# Substitutions in a minibinder against a Streptomyces DsbA family protein

Target, a DsbA family protein from Streptomyces: MSDSPSTPPVVVDVWCDLQCPDCHRAQDDIRALRERYGDRIELRLRHFPLEKNRHAFAAAQAAEEAAVQGRGREYAEALLARTGELSRRGEEVLVELAQELDLDAEEFDTSLVDGRHILVVDADQAEGKALGVTGTPTYVVDGVRLDGGVSQEGLRGRIEEIADRLLAAVPEA

Starting binder: MNPEQREEMRELLERLREYVRSGEFEKALKLVREFRKKVKGKYPEQKAEQLEMIDRRLEKLVRKQRRRRRRR

The predicted pose of the binder on its target:
Amino acid sequence: MSDSPSTPPVVVDVWCDLQCPDCHRAQDDIRALRERYGDRIELRLRHFPLEKNRHAFAAAQAAEEAAVQGRGREYAEALLARTGELSRRGEEVLVELAQELDLDAEEFDTSLVDGRHILVVDADQAEGKALGVTGTPTYVVDGVRLDGGVSQEGLRGRIEEIADRLLAAVPEA
Amino acid sequence: MNPEQREEMRELLERLREYVRSGEFEKALKLVREFRKKVKGKYPEQKAEQLEMIDRRLEKLVRKQRRRRRRR
């Protein structure tokens, strides 16, 4: 049933701050991209905690731990739906969501203390800065940076245009 | 951070994880506090804030651990 692995998926990096409401609004486009392309596209969350968002770094660490526990996408999506709560209540929201998703609570709490995810989040943020990311969400596909922090109008269409071009360029032998 | 600072941070976090995993929170806290003094003013502001957050979280764990050791 599966196609040949000779066609690697188109990678779309999404630089995102998990306390950012604009990243929540981007979820509709992300869902549409997944529906259209399936396994032919790989949407990767890249952490970009903005300094102004006090809880964004902890949220990034929490999402990494949820990913280790097999619930990374679910955690990130659910957290993005609660950015206002995160802003008002702080890190309590991270723990509540982990419990709602039935994560290992003791391991989750430990991960926020032992720094196991700090360097991964740092590396994402540093790479984003090197690519010129200054706001979120920002997409990078095929080396093209698409800034969604000011306006997300038309961004999905541009991503699709690039993905379609890349997928068409790999001939079936 | 430059490559040397990144390696220093990696080494710190590796040792920190060892102490936390073994439940030695007082040693972890001491390690973080000594490192913060050593690198004061030499690391980017955001990194100093990350280390401060670890310090605060470890302090809470130390207090919790001391309360458990005192229960009957």

Every structure here is computed, and every verdict on binding comes from a predicted interface rather than a measurement.

## 1. Binder position 68

The starting design is the first baseline. With glutamate in place of Arg68, the binder's engagement with the target is predicted to be impaired. This arginine, in helix 3, makes no steady target contact, yet the candidate cannot be placed reliably on the target. The contacts do not explain the loss.

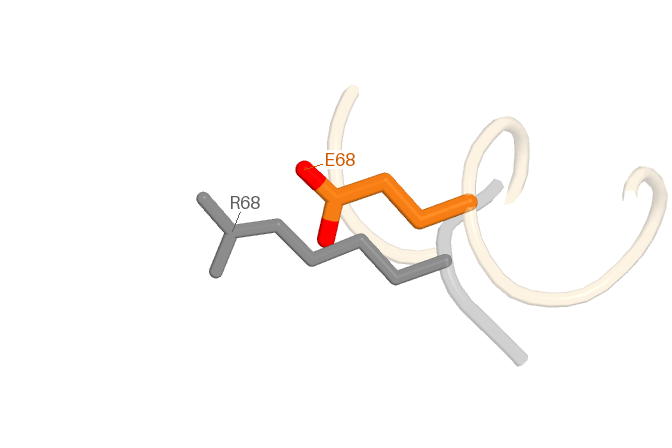
Glutamate (orange) in place of Arg68 (gray), with no target residue, blue in these close-ups, near enough to draw. Each close-up shows one of several predicted models, with close polar atoms joined by dashes; some don't hold up in repeat predictions, and the text doesn't count them.

## 2. Binder position 57

A candidate with valine in place of Arg57 is predicted to bind worse than the baseline. From helix 3, the arginine forms a salt bridge with target Glu91 and lies against target Leu112 and Val113. The candidate has no dependable pose, plausibly because valine supplies neither the reach nor the charge.

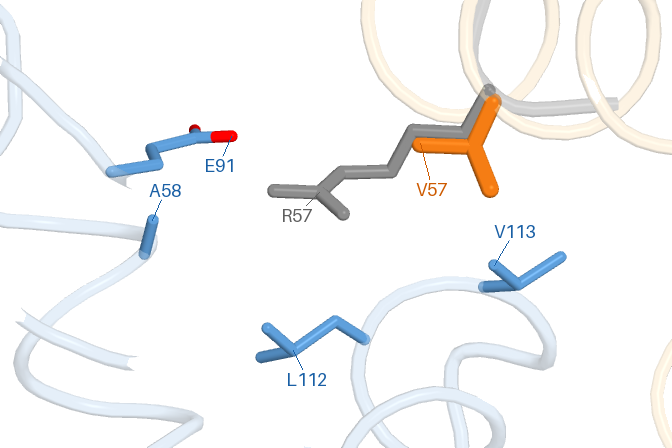
Valine in place of Arg57, overlaid on the baseline pose beside target Glu91, Leu112 and Val113.

## 3. Binder positions 42 and 46

Glutamine in place of Lys42, with arginine in place of Gln46, weakens predicted binding. Lys42 sits in a loop with no steady target contact, whereas Gln46, in helix 3, hydrogen-bonds to target Gln125. No reliable pose emerges. Disturbing that bond is a possible cause, but the substitutions are not tested separately.

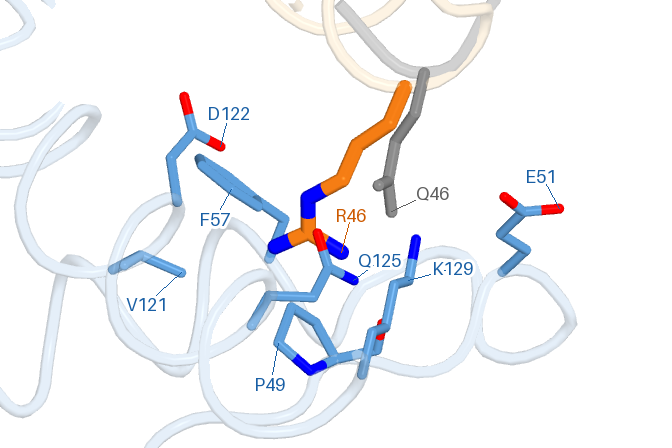
Arginine in place of Gln46, overlaid on the baseline pose near target Glu51, Phe57 and Gln125.

## 4. Binder positions 9 and 44

Carrying leucine in place of Met9 and glutamate in place of Pro44, the modelled complex appears far more stable than the baseline. In helix 1, the methionine only grazes target Leu119, while leucine packs against it. The loop residue Glu44 comes near the like charge of target Asp122, where proline had no steady contact. Binder Met1, Leu13 and Val20 also gain contacts with target Asp122, Gly115 and Val113, respectively.

Closer hydrophobic packing may outweigh the repulsion, although neither substitution can be credited alone. This candidate becomes the baseline.

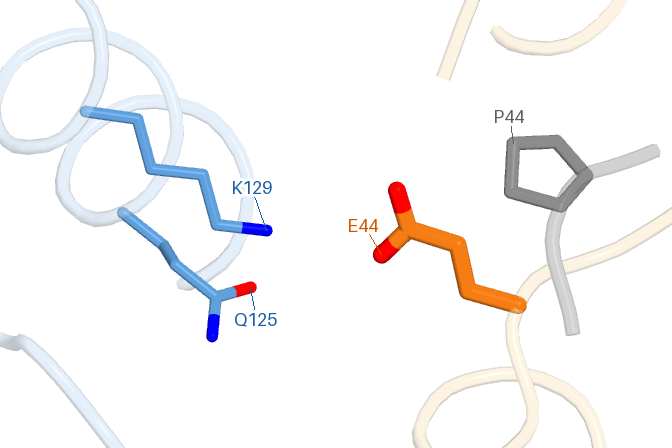
Glutamate in place of Pro44, with target Gln125 and Lys129.

## 5. Binder positions 49 and 54

If the binder takes on alanine in place of Glu49 and leucine in place of Ile54, its predicted engagement is severely impaired. In the baseline's helix 3, Glu49 forms a salt bridge with target Arg54, and Ile54 rests on target Val113. The candidate yields no trustworthy pose. Alanine removes the charge and leucine moves the branch point of the side chain, so either could contribute.

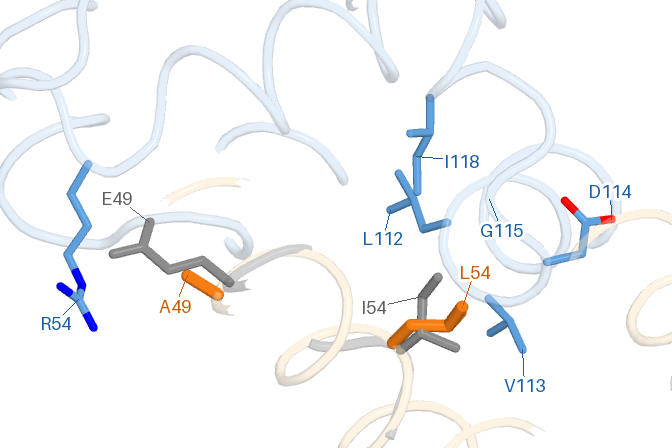
Alanine in place of Glu49 and leucine in place of Ile54, overlaid on the baseline pose near target Arg54, Val113 and Ile118.

## 6. Binder position 53

The candidate with leucine in place of Met53 is predicted to bind better than the baseline. Methionine, in helix 3, lies against target Ala58 and Glu91, while leucine only brushes Glu91. Elsewhere, binder Arg21 gains a salt bridge to target Glu107, and binder Leu13 loses contact with target Ile118. These contacts offer no clear explanation, since the substituted residue touches less than before. Leu53 is carried into the baseline.

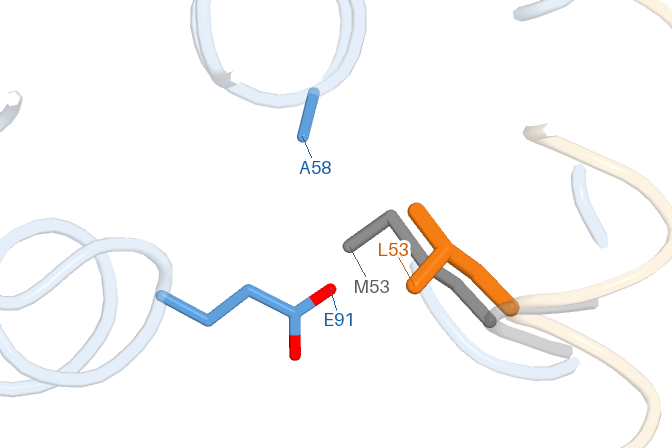
Leucine in place of Met53, beside target Ala58 and Glu91.

## 7. Binder positions 46 and 50

Arginine in place of Gln46, with valine in place of Gln50, greatly weakens predicted binding. Gln46 now hydrogen-bonds to target Gln125 and the backbone of target Pro49, and lies against target Glu51 and Phe57. Arginine engages only Glu51, through packing and a backbone hydrogen bond.

Further along helix 3, valine preserves the packing of Gln50 on target Phe57 and Ile118 but cannot make its hydrogen bond to target Gln61. Binder Arg57 also loses a hydrogen bond to the backbone of target Leu112. Packing gained elsewhere apparently fails to make up for these polar contacts.

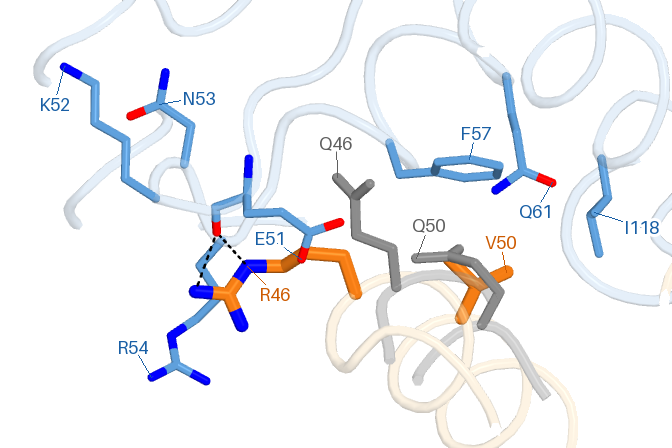
Arginine in place of Gln46 and valine in place of Gln50, with target Glu51, Phe57, Gln61 and Ile118.

## 8. Binder positions 46 and 57

With lysine in place of Gln46 and glutamine in place of Arg57, the modelled complex appears far less stable than the baseline, and its pose is uncertain. Lysine cannot both donate and accept hydrogen bonds as the Gln46 amide can, and glutamine cannot reproduce the salt bridge from Arg57 to target Glu91. Either loss might account for the result.

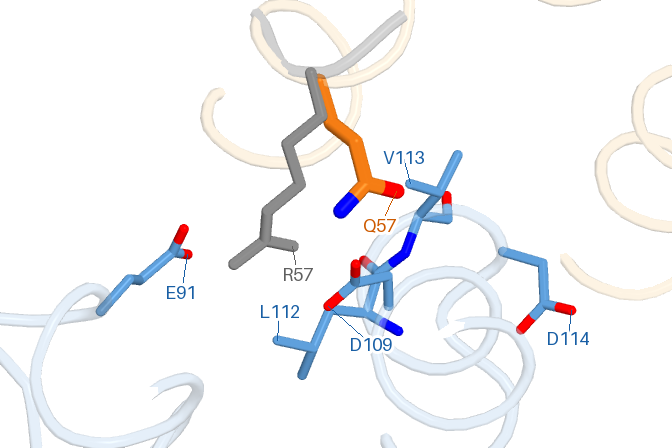
Glutamine in place of Arg57, overlaid on the baseline pose near target Glu91, Leu112 and Val113.

## 9. Binder position 47

Given tyrosine in place of Lys47, the binder is expected to engage the target far less well. This helix 3 lysine lies against target Phe57 and Asp122, forms a salt bridge with Asp122 and hydrogen-bonds to target Gln125. The candidate adopts a different pose, with tyrosine against target Leu119. The original site seems to need a flexible, positively charged side chain.

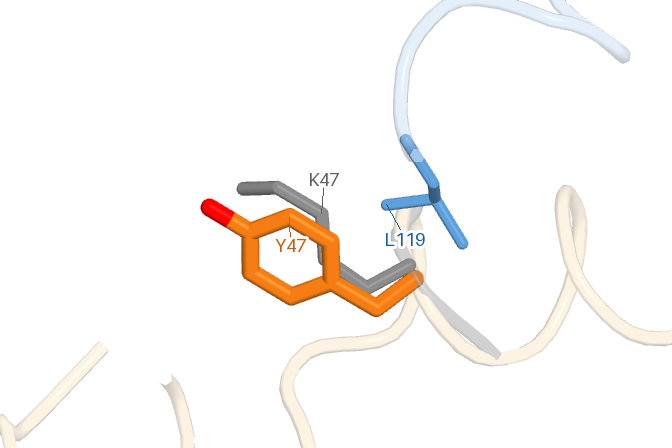
Tyrosine in place of Lys47 beside target Leu119, with the old binder overlaid on the new pose.

## 10. Binder positions 1 and 57

A candidate with histidine in place of both Met1 and Arg57 is predicted to bind far worse. Met1 touches target Asp122 and hydrogen-bonds to it through its own backbone, while His1 makes no steady contact. His57 still packs against target Leu112 and Val113, but an ordinary hydrogen bond replaces the salt bridge to target Glu91, and the bond to the Leu112 backbone disappears. Binder Lys47 also loses several contacts. Packing at position 57 may be insufficient without the charge, though the substitution at position 1 clouds the comparison.

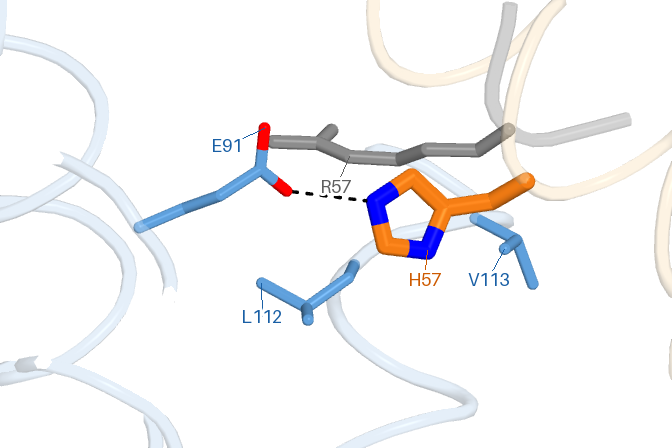
Histidine in place of Arg57, with target Glu91, Leu112 and Val113.

## 11. Binder positions 17 and 53

Lysine in place of Arg17, with isoleucine in place of Leu53, sharply weakens predicted binding. Arg17, in helix 1, just reaches target Asp114. In the candidate's shifted pose, lysine forms a salt bridge with target Asp124 but approaches the positive charge of target Arg46. Ile53 loses the light contact with target Glu91, and binder Arg57 loses its bond to the target Leu112 backbone. Even chemically conservative substitutions can evidently unsettle a pose.

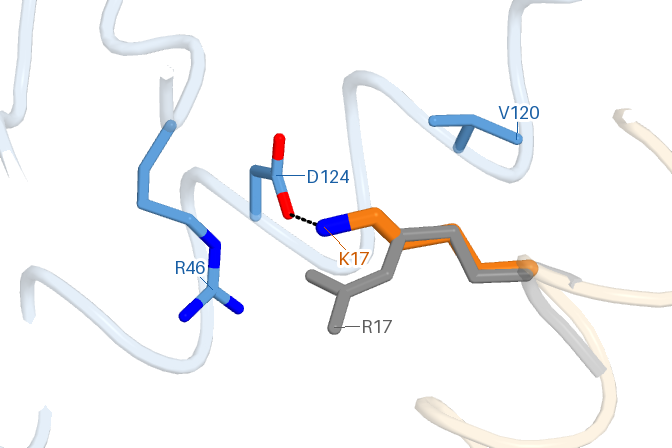
Lysine in place of Arg17 near target Arg46 and Asp124, with the old binder overlaid on the new pose.

## 12. Binder positions 6 and 49

Carrying aspartate in place of Arg6 and isoleucine in place of Glu49, the modelled complex appears much less stable than the baseline. Arg6, in helix 1, forms a salt bridge with target Asp122 and touches target Ala123, while Glu49 has no steady contact in this baseline. The pose changes, and neither new residue holds a contact. Charge reversal near Asp122 is the likelier cause, although it is not isolated.

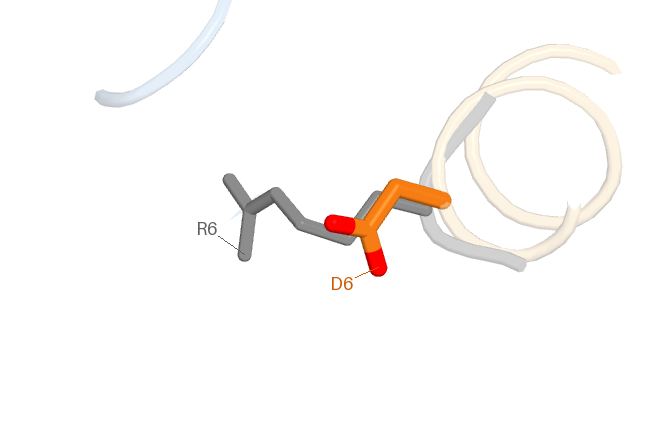
Aspartate in place of Arg6, with the old binder overlaid on the new pose and no target residue near enough to draw.

## 13. Binder position 13

If the binder takes on asparagine in place of Leu13, its predicted engagement is greatly impaired. The leucine extends from helix 1 onto target Gly115 and Leu119, and without it no convincing pose is found. A polar amide is probably a poor match for this nonpolar surface, where it would shed water with little in return.

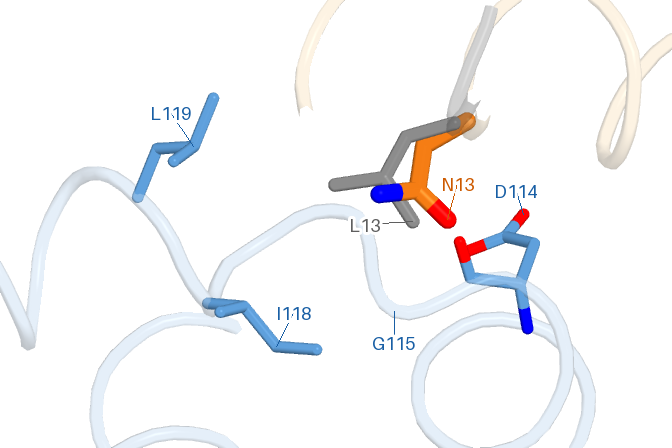
Asparagine in place of Leu13, overlaid on the baseline pose near target Gly115, Ile118 and Leu119.

## 14. Binder positions 6 and 46

The candidate with glutamate in place of Arg6 and lysine in place of Gln46 is predicted to bind far worse, and it has no reliable pose. Glutamate would repel target Asp122, the arginine's salt-bridge partner, and lysine may not reproduce the glutamine's bonds to target Pro49 and Gln125. Both ideas agree with earlier candidates, but neither position has been varied alone.

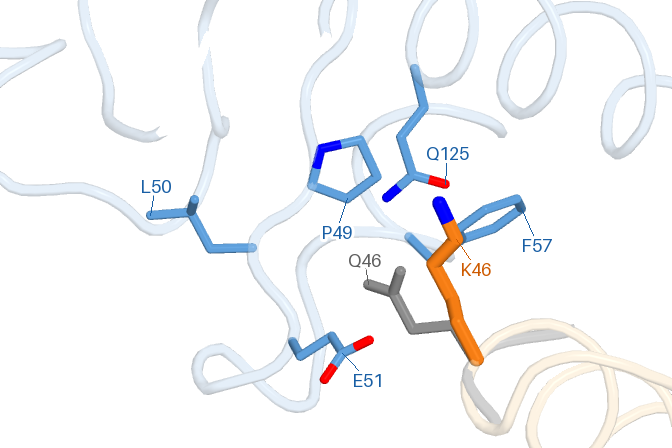
Lysine in place of Gln46, overlaid on the baseline pose near target Pro49, Glu51, Phe57 and Gln125.

## 15. Binder positions 21 and 45

Alanine in place of Arg21, with lysine in place of Glu45, strengthens predicted binding. Arg21, in helix 1, forms a salt bridge with target Glu107 but also sits near the like charge of target Arg116. Alanine gives up both interactions. Position 45, in helix 3, makes no steady contact before or after. Relief of repulsion may help, as may a better charge match with this acidic target, but the effects cannot be separated. Both substitutions enter the baseline.

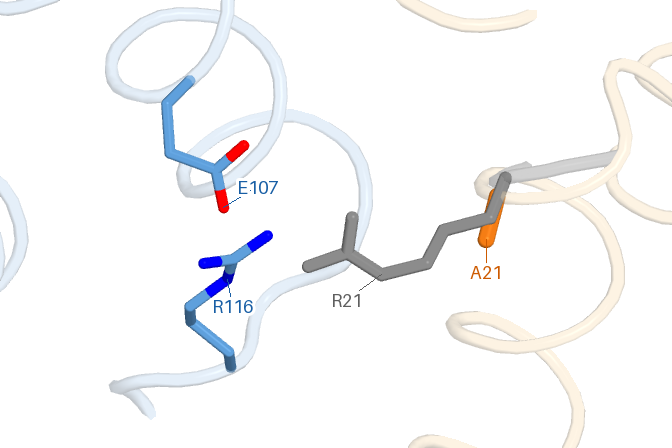
Alanine in place of Arg21, with target Glu107 and Arg116.

## 16. Binder positions 9 and 47

With tyrosine in place of Leu9 and threonine in place of Lys47, the modelled complex appears far less stable than the baseline, and the binder cannot be placed with confidence. Tyrosine may be too bulky where leucine meets target Leu119. Threonine is short and uncharged, so it cannot replace the lysine's salt bridge to target Asp122. Either substitution could be responsible.

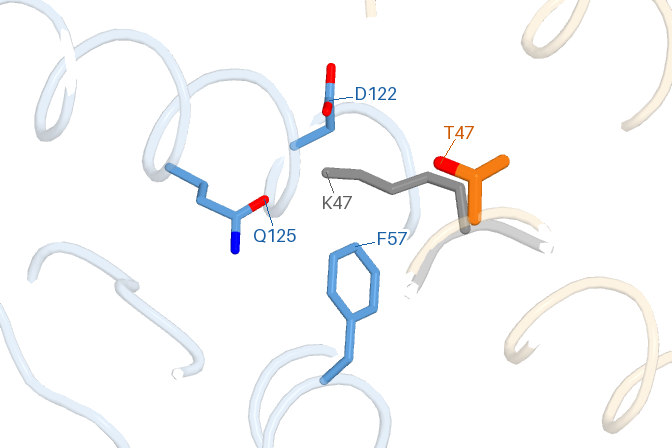
Threonine in place of Lys47, overlaid on the baseline pose near target Phe57, Asp122 and Gln125.

## What the target favors

The best design is candidate 15, which carries Leu9, Ala21, Glu44, Lys45 and Leu53. Its interface is modelled with confidence, and it is predicted to bind far better than the starting design.

Final binder: MNPEQREELRELLERLREYVASGEFEKALKLVREFRKKVKGKYEKQKAEQLELIDRRLEKLVRKQRRRRRRR

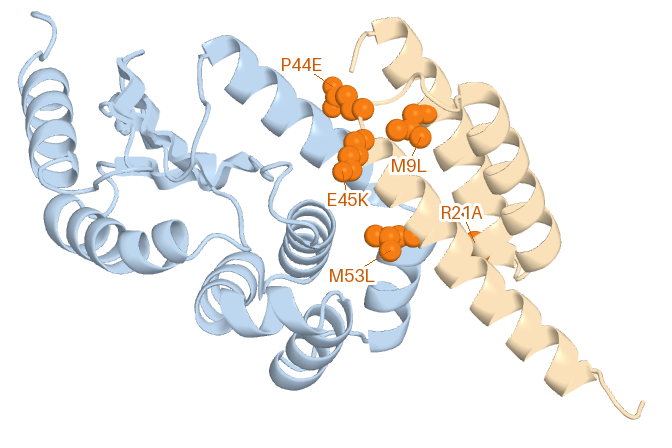
The final complex, with the target pale blue, the binder pale orange and the side chains that differ from the start as orange spheres.

The predictions favor aliphatic side chains over the target's nonpolar patch. Binder Leu9 and Leu13 meet target Leu119, with Leu13 also covering Gly115 and Ile118. Binder Val20, Ile54, Leu58 and Leu61 surround target Val113. At binder position 53, leucine is preferred to methionine despite making little contact.

Around this patch, the predictions favor long, positively charged side chains: binder Arg57 for target Glu91, and binder Lys47 and Arg6 for target Asp122. Glutamine suits binder positions 46 and 50, where it hydrogen-bonds to the target's Pro49 and Leu50 backbone, Gln125 and Gln61. The salt bridge from binder position 21 appears dispensable.

Single substitutions give the firmest warnings: avoid removing the charge at binder position 47 or 57, making position 13 polar, or placing glutamate at position 68, although that last effect is unexplained. On the weaker evidence of paired substitutions, the predictions also disfavor acidic residues at position 6 and basic residues at position 46.